Nanobody substitutions against a RelE/StbE family toxin

The binder covers a surface made of several beta strands, their neighbouring loops and a small piece of helix. This surface belongs to a type II toxin-antitoxin system mRNA interferase toxin of the RelE/StbE family, from unclassified Elusimicrobiota. All structures and outcomes here are computed predictions, and none is an experimental measurement.

Target sequence: MRRIEKTSVFTKDLEHLSENIQKEAWEVVSILRDNIFDKQLEIKKLEGYKKIWRVTIKKDYRLIYTFDKECIYLLRIKHRKDIYRTQIS

Starting nanobody: DVQLQASGGGSVQAGGSLRLSCVASQNIEDFFMLGWYRQVPGSQRERVALIIAEVVLYAGSVEGRFTISRDNAKNSIYLQMNNLKPEDSAVYYCRAKDDSGYWGQGTQVTVSS

Folding the sequences together gives this model.
Amino acid sequence: MRRIEKTSVFTKDLEHLSENIQKEAWEVVSILRDNIFDKQLEIKKLEGYKKIWRVTIKKDYRLIYTFDKECIYLLRIKHRKDIYRTQIS
Amino acid sequence: DVQLQASGGGSVQAGGSLRLSCVASQNIEDFFMLGWYRQVPGSQRERVALIIAEVVLYAGSVEGRFTISRDNAKNSIYLQMNNLKPEDSAVYYCRAKDDSGYWGQGTQVTVSS
């Protein structure tokens, strides 16, 4: 299973969300650890970036991440209205 | 094959600054992850700073003191190290990664109290 690494920005993003969204985000991360291309998840590439992905959390949120063979890197989690194809910082 | 040449290490007193450089033999835009790691004898290499796309990730112990940057035209990545502490003493390695990961040869940083 891949290790999980988080940016400090991701941690701050997550802490400001409701407990229900936080719980669902970690459940989705657990699914990604088991199968990085799980068919139950709504996964898309983030336009404008190589190897940057987004996954839907509870309909309205997007978790932004990348991965390699060893690790999943959690970059941001934001409401879908706040996500633009070129703005992840 | 990708070659990474790290430089800029040296000896400095606590509170001082150093700037590390790493020059790649290929276009660094080809890598999804660029960064710096460090290692003291007897320990595993530890992450210091990464650039993934436009997002930067720092180790907690260096956040606010170190800044990673890149210059695509020069195929280079940099680590500006300010307010250095003795615990920052280590060999610093640059890394560039796509499907394979590549390491520089390392540059020694020594911070004396």

Residues are numbered sequentially along each chain, without an antibody numbering scheme. Each variant is made from and compared with the parent, meaning the best design so far.

The first variant has tryptophan in place of Phe32, in the binder's CDR1. Predicted call: enhances binding. The starting design has no reliable pose, whereas Trp32 rests against target Lys50, Lys51, Thr66 and Asp68. The larger ring may offer more surface to the hydrocarbon stems of the lysines. This variant becomes the parent.

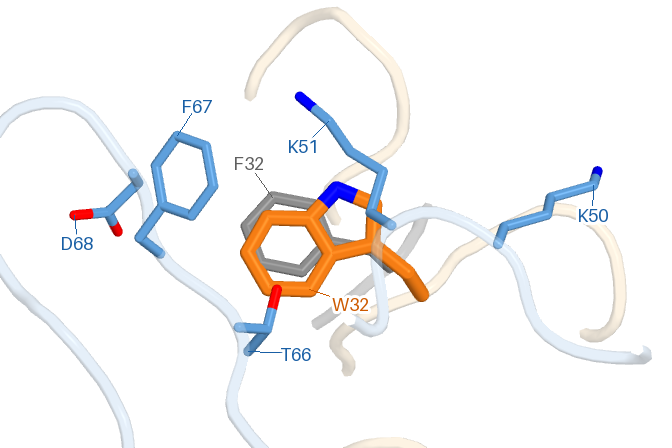
Tryptophan (orange) in place of binder Phe32 (gray), with target Lys50, Lys51, Thr66, Phe67 and Asp68 in blue. Throughout, dashed lines are the polar contacts of just the one model drawn; the text goes by what most predictions agree on, which may be fewer bonds.

Once glutamate is put in place of Trp32, the binder is expected to grip more loosely than the parent. Glu32 touches target Tyr49 and Lys50 and hydrogen bonds to the backbone of Lys50 and Lys51, but leaves Thr66 and Asp68. Binder Lys97 loses its salt bridge to target Asp68, and binder Glu63 its hydrogen bond to target Ser8. Binder Arg47 gains contact with target Tyr73 but nears the like charge of target Arg3. The new polar contacts apparently fail to repay these costs.

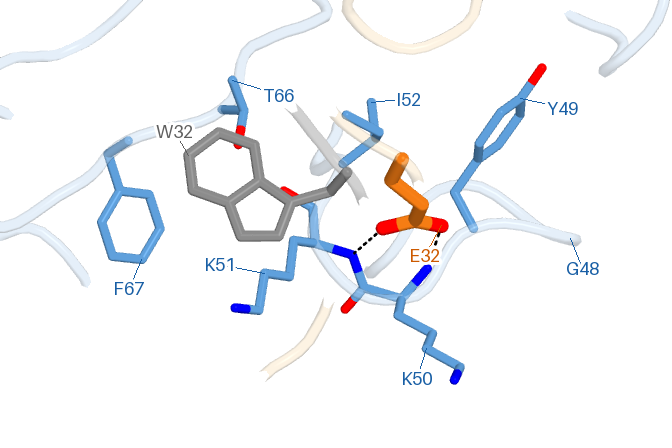
Glutamate in place of binder Trp32, with target Tyr49, Lys50, Lys51 and Thr66.

With tyrosine in place of Trp32 and isoleucine in place of CDR2 Val55, the modelled binder plausibly binds better. Tyr32 keeps a ring against target Lys50 and Lys51. Where Val55 meets only target Thr7, the longer Ile55 also reaches Arg76 and Ile88. That added packing may help, though neither substitution is tested alone. Both carry forward.

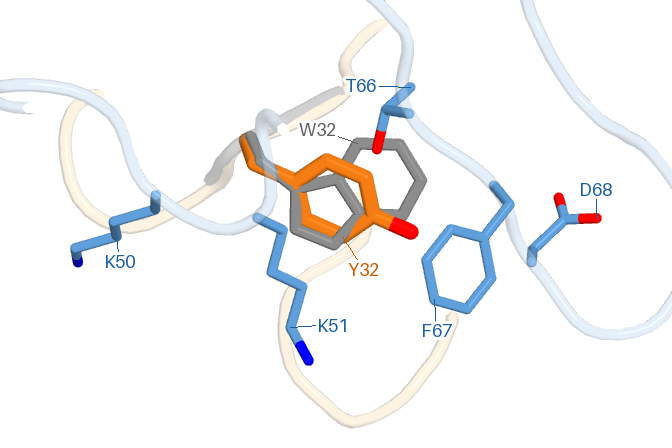
Tyrosine in place of binder Trp32, with target Lys50, Lys51, Thr66 and Asp68.

Next come glutamine in place of Ala53 and isoleucine in place of Leu57, both in CDR2. Predicted call: greatly reduces binding. In the parent, Ala53 sits against target Tyr49 and Ile52, and Leu57 against target Thr7. The variant has no dependable pose. Glutamine may crowd a site suited to a methyl group, but either substitution could be responsible.

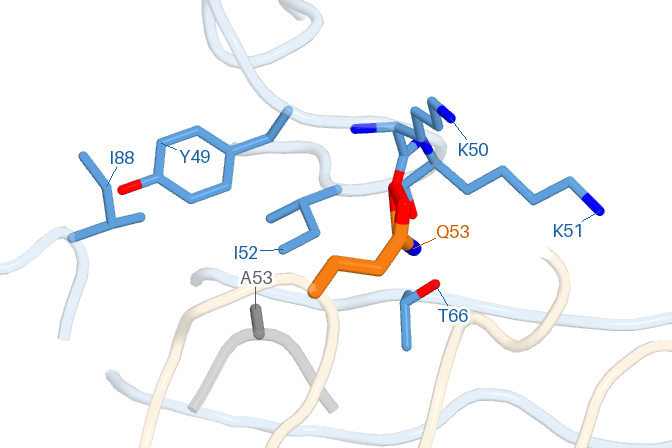
Glutamine in place of binder Ala53, with target Tyr49, Ile52 and Ile88.

Once isoleucine alone is put in place of Leu57, the predicted grip is far looser than the parent's. Both side chains touch target Thr7, so the contacts do not explain the drop. Isoleucine branches closer to the backbone and may fit less comfortably.

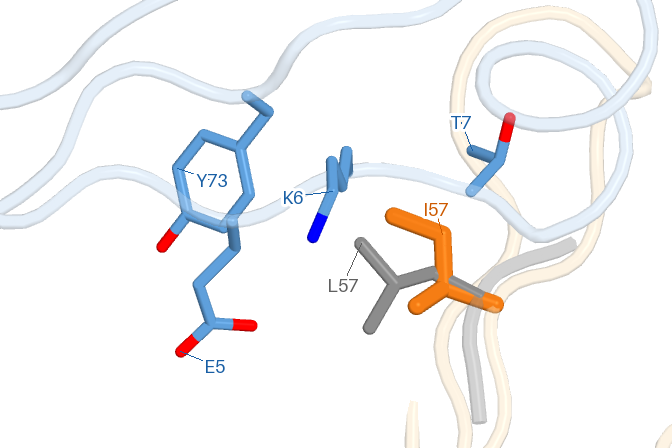
Isoleucine in place of binder Leu57, with target Glu5, Lys6, Thr7 and Tyr73.

With glycine in place of Ala53 and proline in place of CDR3 Asp99, the modelled binder plausibly binds much worse. No reliable pose emerges. Glycine removes the methyl group that meets target Tyr49 and Ile52, while proline removes the charge that forms a salt bridge with target Lys51. Either could also disturb its loop's shape.

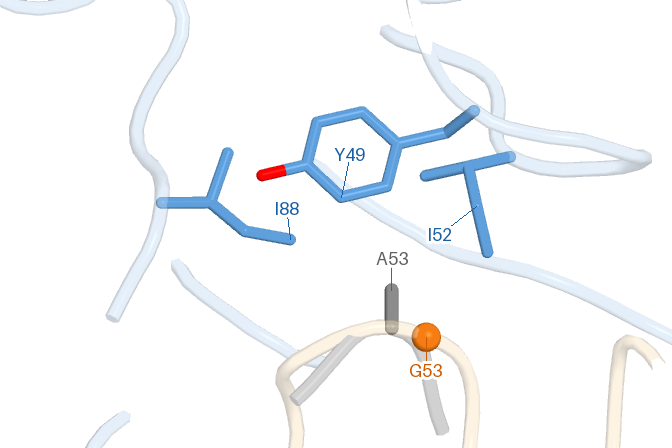
Glycine in place of binder Ala53, laid onto the parent's pose, with target Tyr49, Ile52 and Ile88.

This variant has phenylalanine in place of Tyr32 and tyrosine in place of Asp99. Predicted call: sharply reduces binding. The binder cannot be placed with confidence. The ring that lies on the target lysines in the parent loses its hydroxyl, and target Lys51 loses its acidic partner; the two effects cannot be separated.

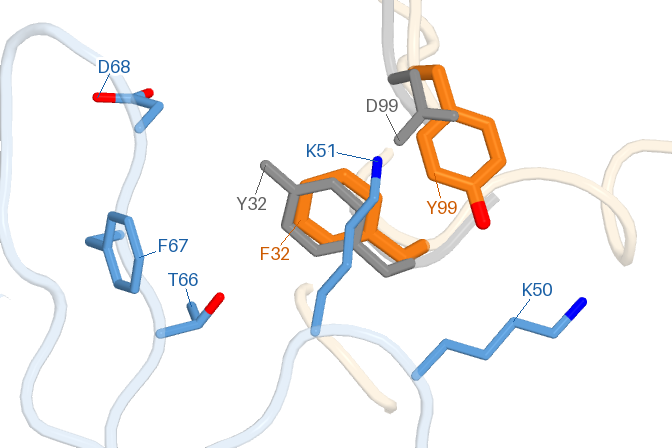
Phenylalanine in place of binder Tyr32 and tyrosine in place of Asp99, with target Lys50, Lys51 and Asp68.

Once tyrosine stands in place of Ile55, isoleucine in place of Leu57 and glutamate in place of CDR3 Asp98, the binder is expected to hold more loosely. Tyr55 meets target Leu75 and Arg76 but gives up Thr7 and Ile88. Ile57 adds target Tyr73, and residue 98 still only grazes target Lys51. Binder Glu54 gains a hydrogen bond to target Tyr49, while binder Ala53 and Glu63 lose target Ile52 and Ser8, respectively. The losses seem to outweigh the gains.

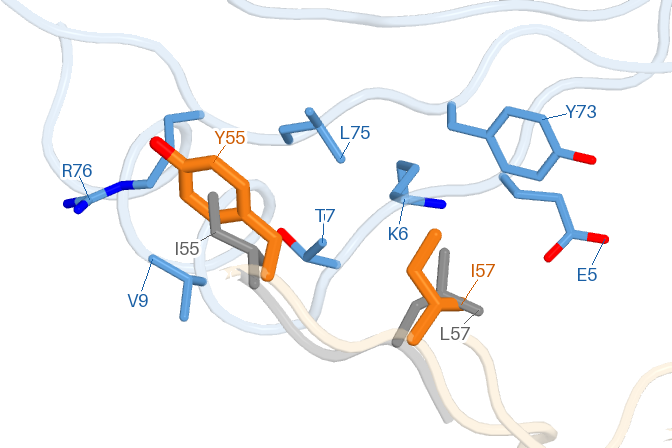
Tyrosine in place of binder Ile55 and isoleucine in place of Leu57, with target Thr7, Tyr73, Leu75 and Arg76.

With isoleucine in place of Asp98, the modelled binder plausibly binds worse. A glancing contact with target Lys51 becomes a hydrogen bond from the binder's backbone, which does not explain the decline. Losing a negative charge near that lysine may matter more.

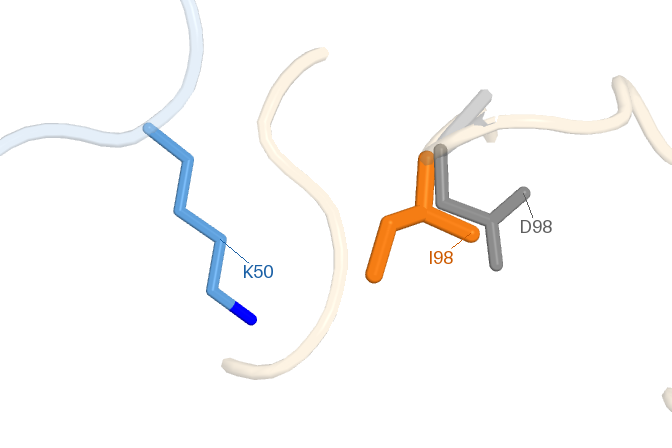
Isoleucine in place of binder Asp98, with target Lys50.

Next are phenylalanine in place of Tyr32 and glycine in place of CDR2 Glu54. Predicted call: greatly reduces binding. There is no trustworthy pose to inspect. In the parent, Tyr32 lies on the target lysines and Glu54 only brushes target Tyr49 and Ser89. A floppier CDR2 or the missing hydroxyl could contribute.

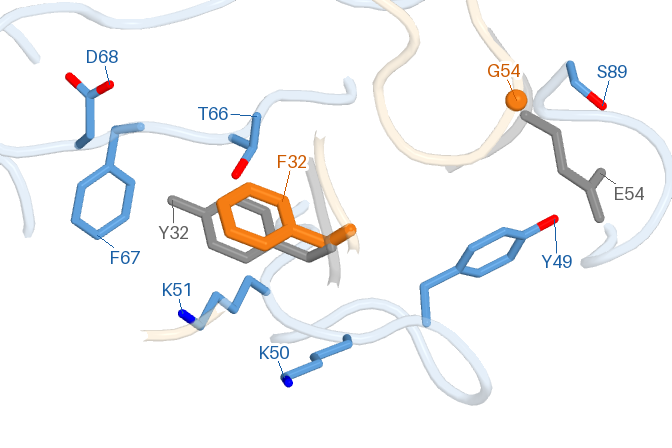
Phenylalanine in place of binder Tyr32 and glycine in place of Glu54, with target Tyr49, Lys50, Lys51 and Ser89.

Once valine is put in place of Ala53 and tryptophan in place of Asp99, the computed grip is far looser. The pose is again unresolved. Valine adds bulk where alanine meets target Tyr49 and Ile52, and tryptophan cannot form the salt bridge to target Lys51. Either might account for the result.

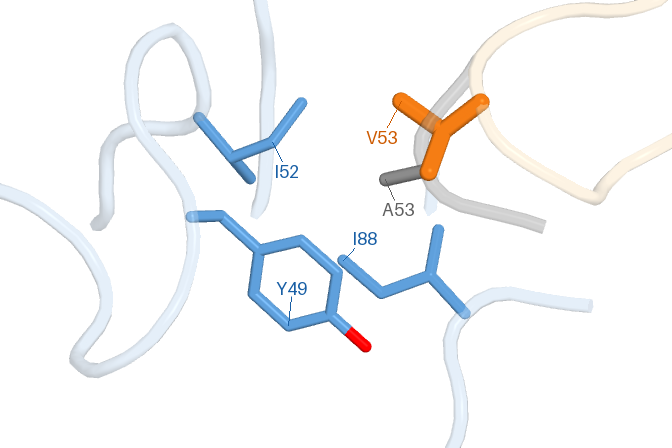
Valine in place of binder Ala53, with target Tyr49, Ile52 and Ile88.

With phenylalanine in place of Tyr32, serine in place of CDR2 Val56 and asparagine in place of Asp98, the modelled binder plausibly binds worse. The ring still lies on target Lys50 and Lys51, and binder residues 56 and 98 still skim target Thr7 and Lys51, respectively. These unchanged contacts leave the decline unexplained.

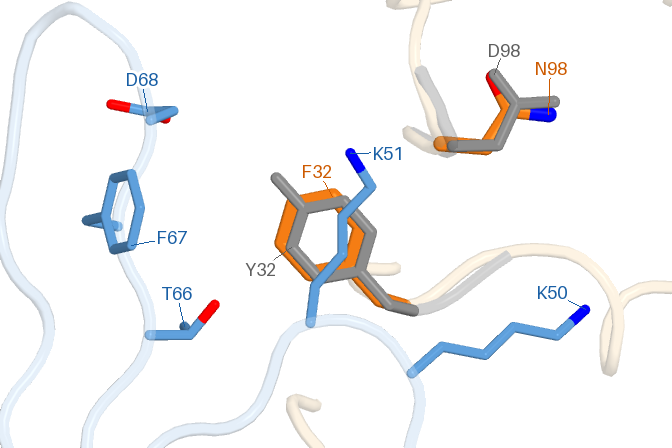
Phenylalanine in place of binder Tyr32 and asparagine in place of Asp98, with target Lys50, Lys51 and Phe67.

This variant has aspartate in place of Glu29 and isoleucine in place of Met33, both in CDR1, plus threonine in place of Val56. Predicted call: enhances binding. Asp29 brushes target Lys50, where Glu29 has no lasting contact. Ile33 keeps the packing against target Tyr73, and Thr56 stays marginal to target Thr7. Elsewhere, binder Tyr32 gains a hydrogen bond to the backbone of target Phe67, and binder Lys97 settles against target Asp68. The benefit may therefore be indirect, and no single substitution can claim it. All three carry forward.

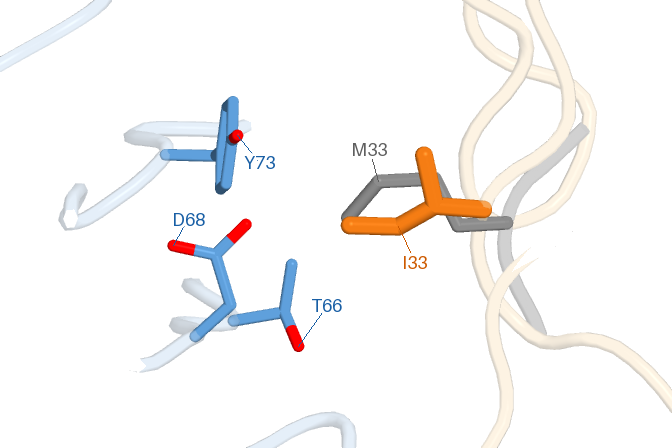
Isoleucine in place of binder Met33, with target Thr66, Asp68 and Tyr73.

Once tyrosine is put in place of Ile55, the binder is expected to grip about as tightly as the new parent. There, Ile55 touches target Thr7, Leu75, Arg76, Ile88 and Ser89; Tyr55 keeps only Leu75 and Arg76. Binder Ala53 loses target Ile88, while binder Leu57 gains target Glu5. The broad ring and that new contact may offset the losses. The parent stays.

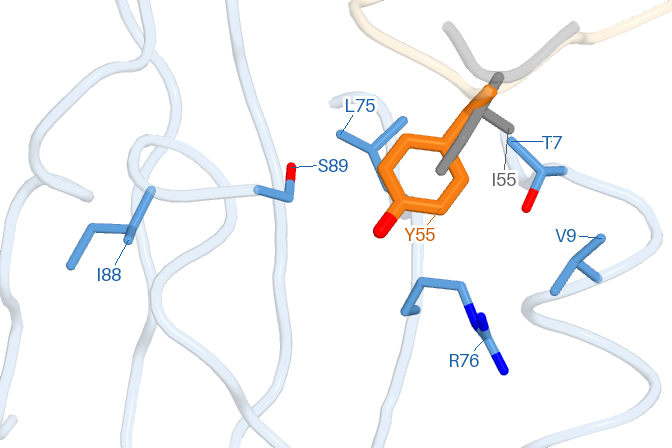
Tyrosine in place of binder Ile55, with target Thr7, Leu75, Arg76, Ile88 and Ser89.

With isoleucine in place of CDR2 Leu50, tyrosine in place of Ile55 and glutamate in place of Asp98, the modelled binder plausibly binds much worse. Ile50 still meets target Tyr73, and Glu98 still grazes target Lys51. Tyr55 again keeps only target Leu75 and Arg76, and binder Ala53 loses target Ile88. Since Tyr55 alone is about neutral, the other substitutions or the combination probably carry the cost, though the contacts do not show how.

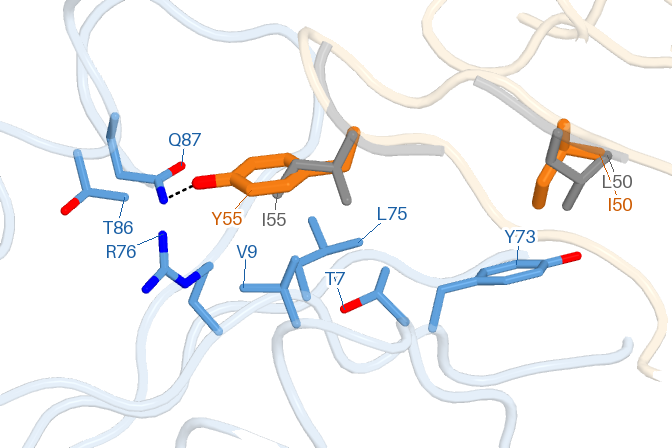
Tyrosine in place of binder Ile55 and isoleucine in place of Leu50, with target Tyr73, Leu75 and Arg76.

Isoleucine in place of Leu57 is now tried on the current parent. Predicted call: greatly reduces binding. Contact with target Thr7 persists, but binder Glu63 loses its hydrogen bond to target Ser8. The earlier single substitution does as badly without that loss, so side-chain shape is a likelier common cause.

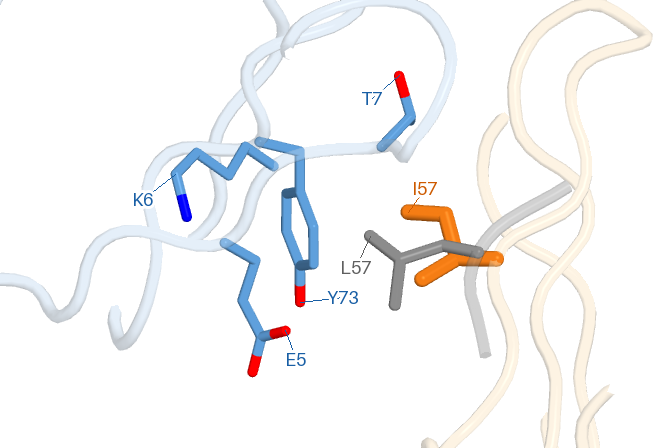
Isoleucine in place of binder Leu57, with target Glu5, Lys6, Thr7 and Tyr73.

The best design differs from the start by Asp29, Tyr32, Ile33, Ile55 and Thr56. Its predicted binding is far better than the start's, and its interface is modelled with moderate confidence.

Final sequence: DVQLQASGGGSVQAGGSLRLSCVASQNIDDFYILGWYRQVPGSQRERVALIIAEITLYAGSVEGRFTISRDNAKNSIYLQMNNLKPEDSAVYYCRAKDDSGYWGQGTQVTVSS

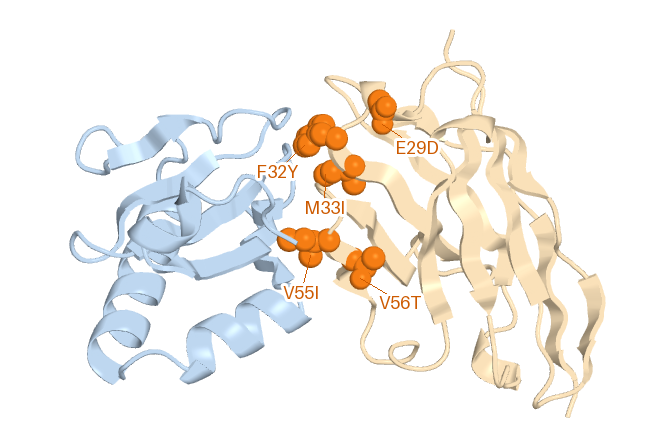
The final complex, with the target pale blue, the binder pale orange and side chains that differ from the start as orange spheres.

The predictions favor an aromatic ring at binder position 32, against target Lys50, Lys51 and Thr66, where tyrosine also hydrogen bonds to the Phe67 backbone. They favor aliphatic packing across the strands and adjoining loops: binder Ile33, Leu50 and Ile52 on target Tyr73, binder Leu57 on target Thr7, and binder Ile55 spanning target Thr7, Leu75, Arg76 and Ile88, with tyrosine tolerated there as a lone substitution. Small Ala53 appears to suit target Tyr49 and Ile52, although it is never changed alone.

Around this packing, the favored design pairs binder Arg47, Lys97 and Asp99 with the opposite charges of target Glu5, Asp68 and Lys51, respectively, and binder Glu63 hydrogen bonds to target Ser8. The clearest things to avoid in the binder are isoleucine at 57 or 98 and glutamate at 32. On the weaker evidence of combined substitutions, the predictions also discourage replacing Ala53 or Asp99, or returning to phenylalanine at 32.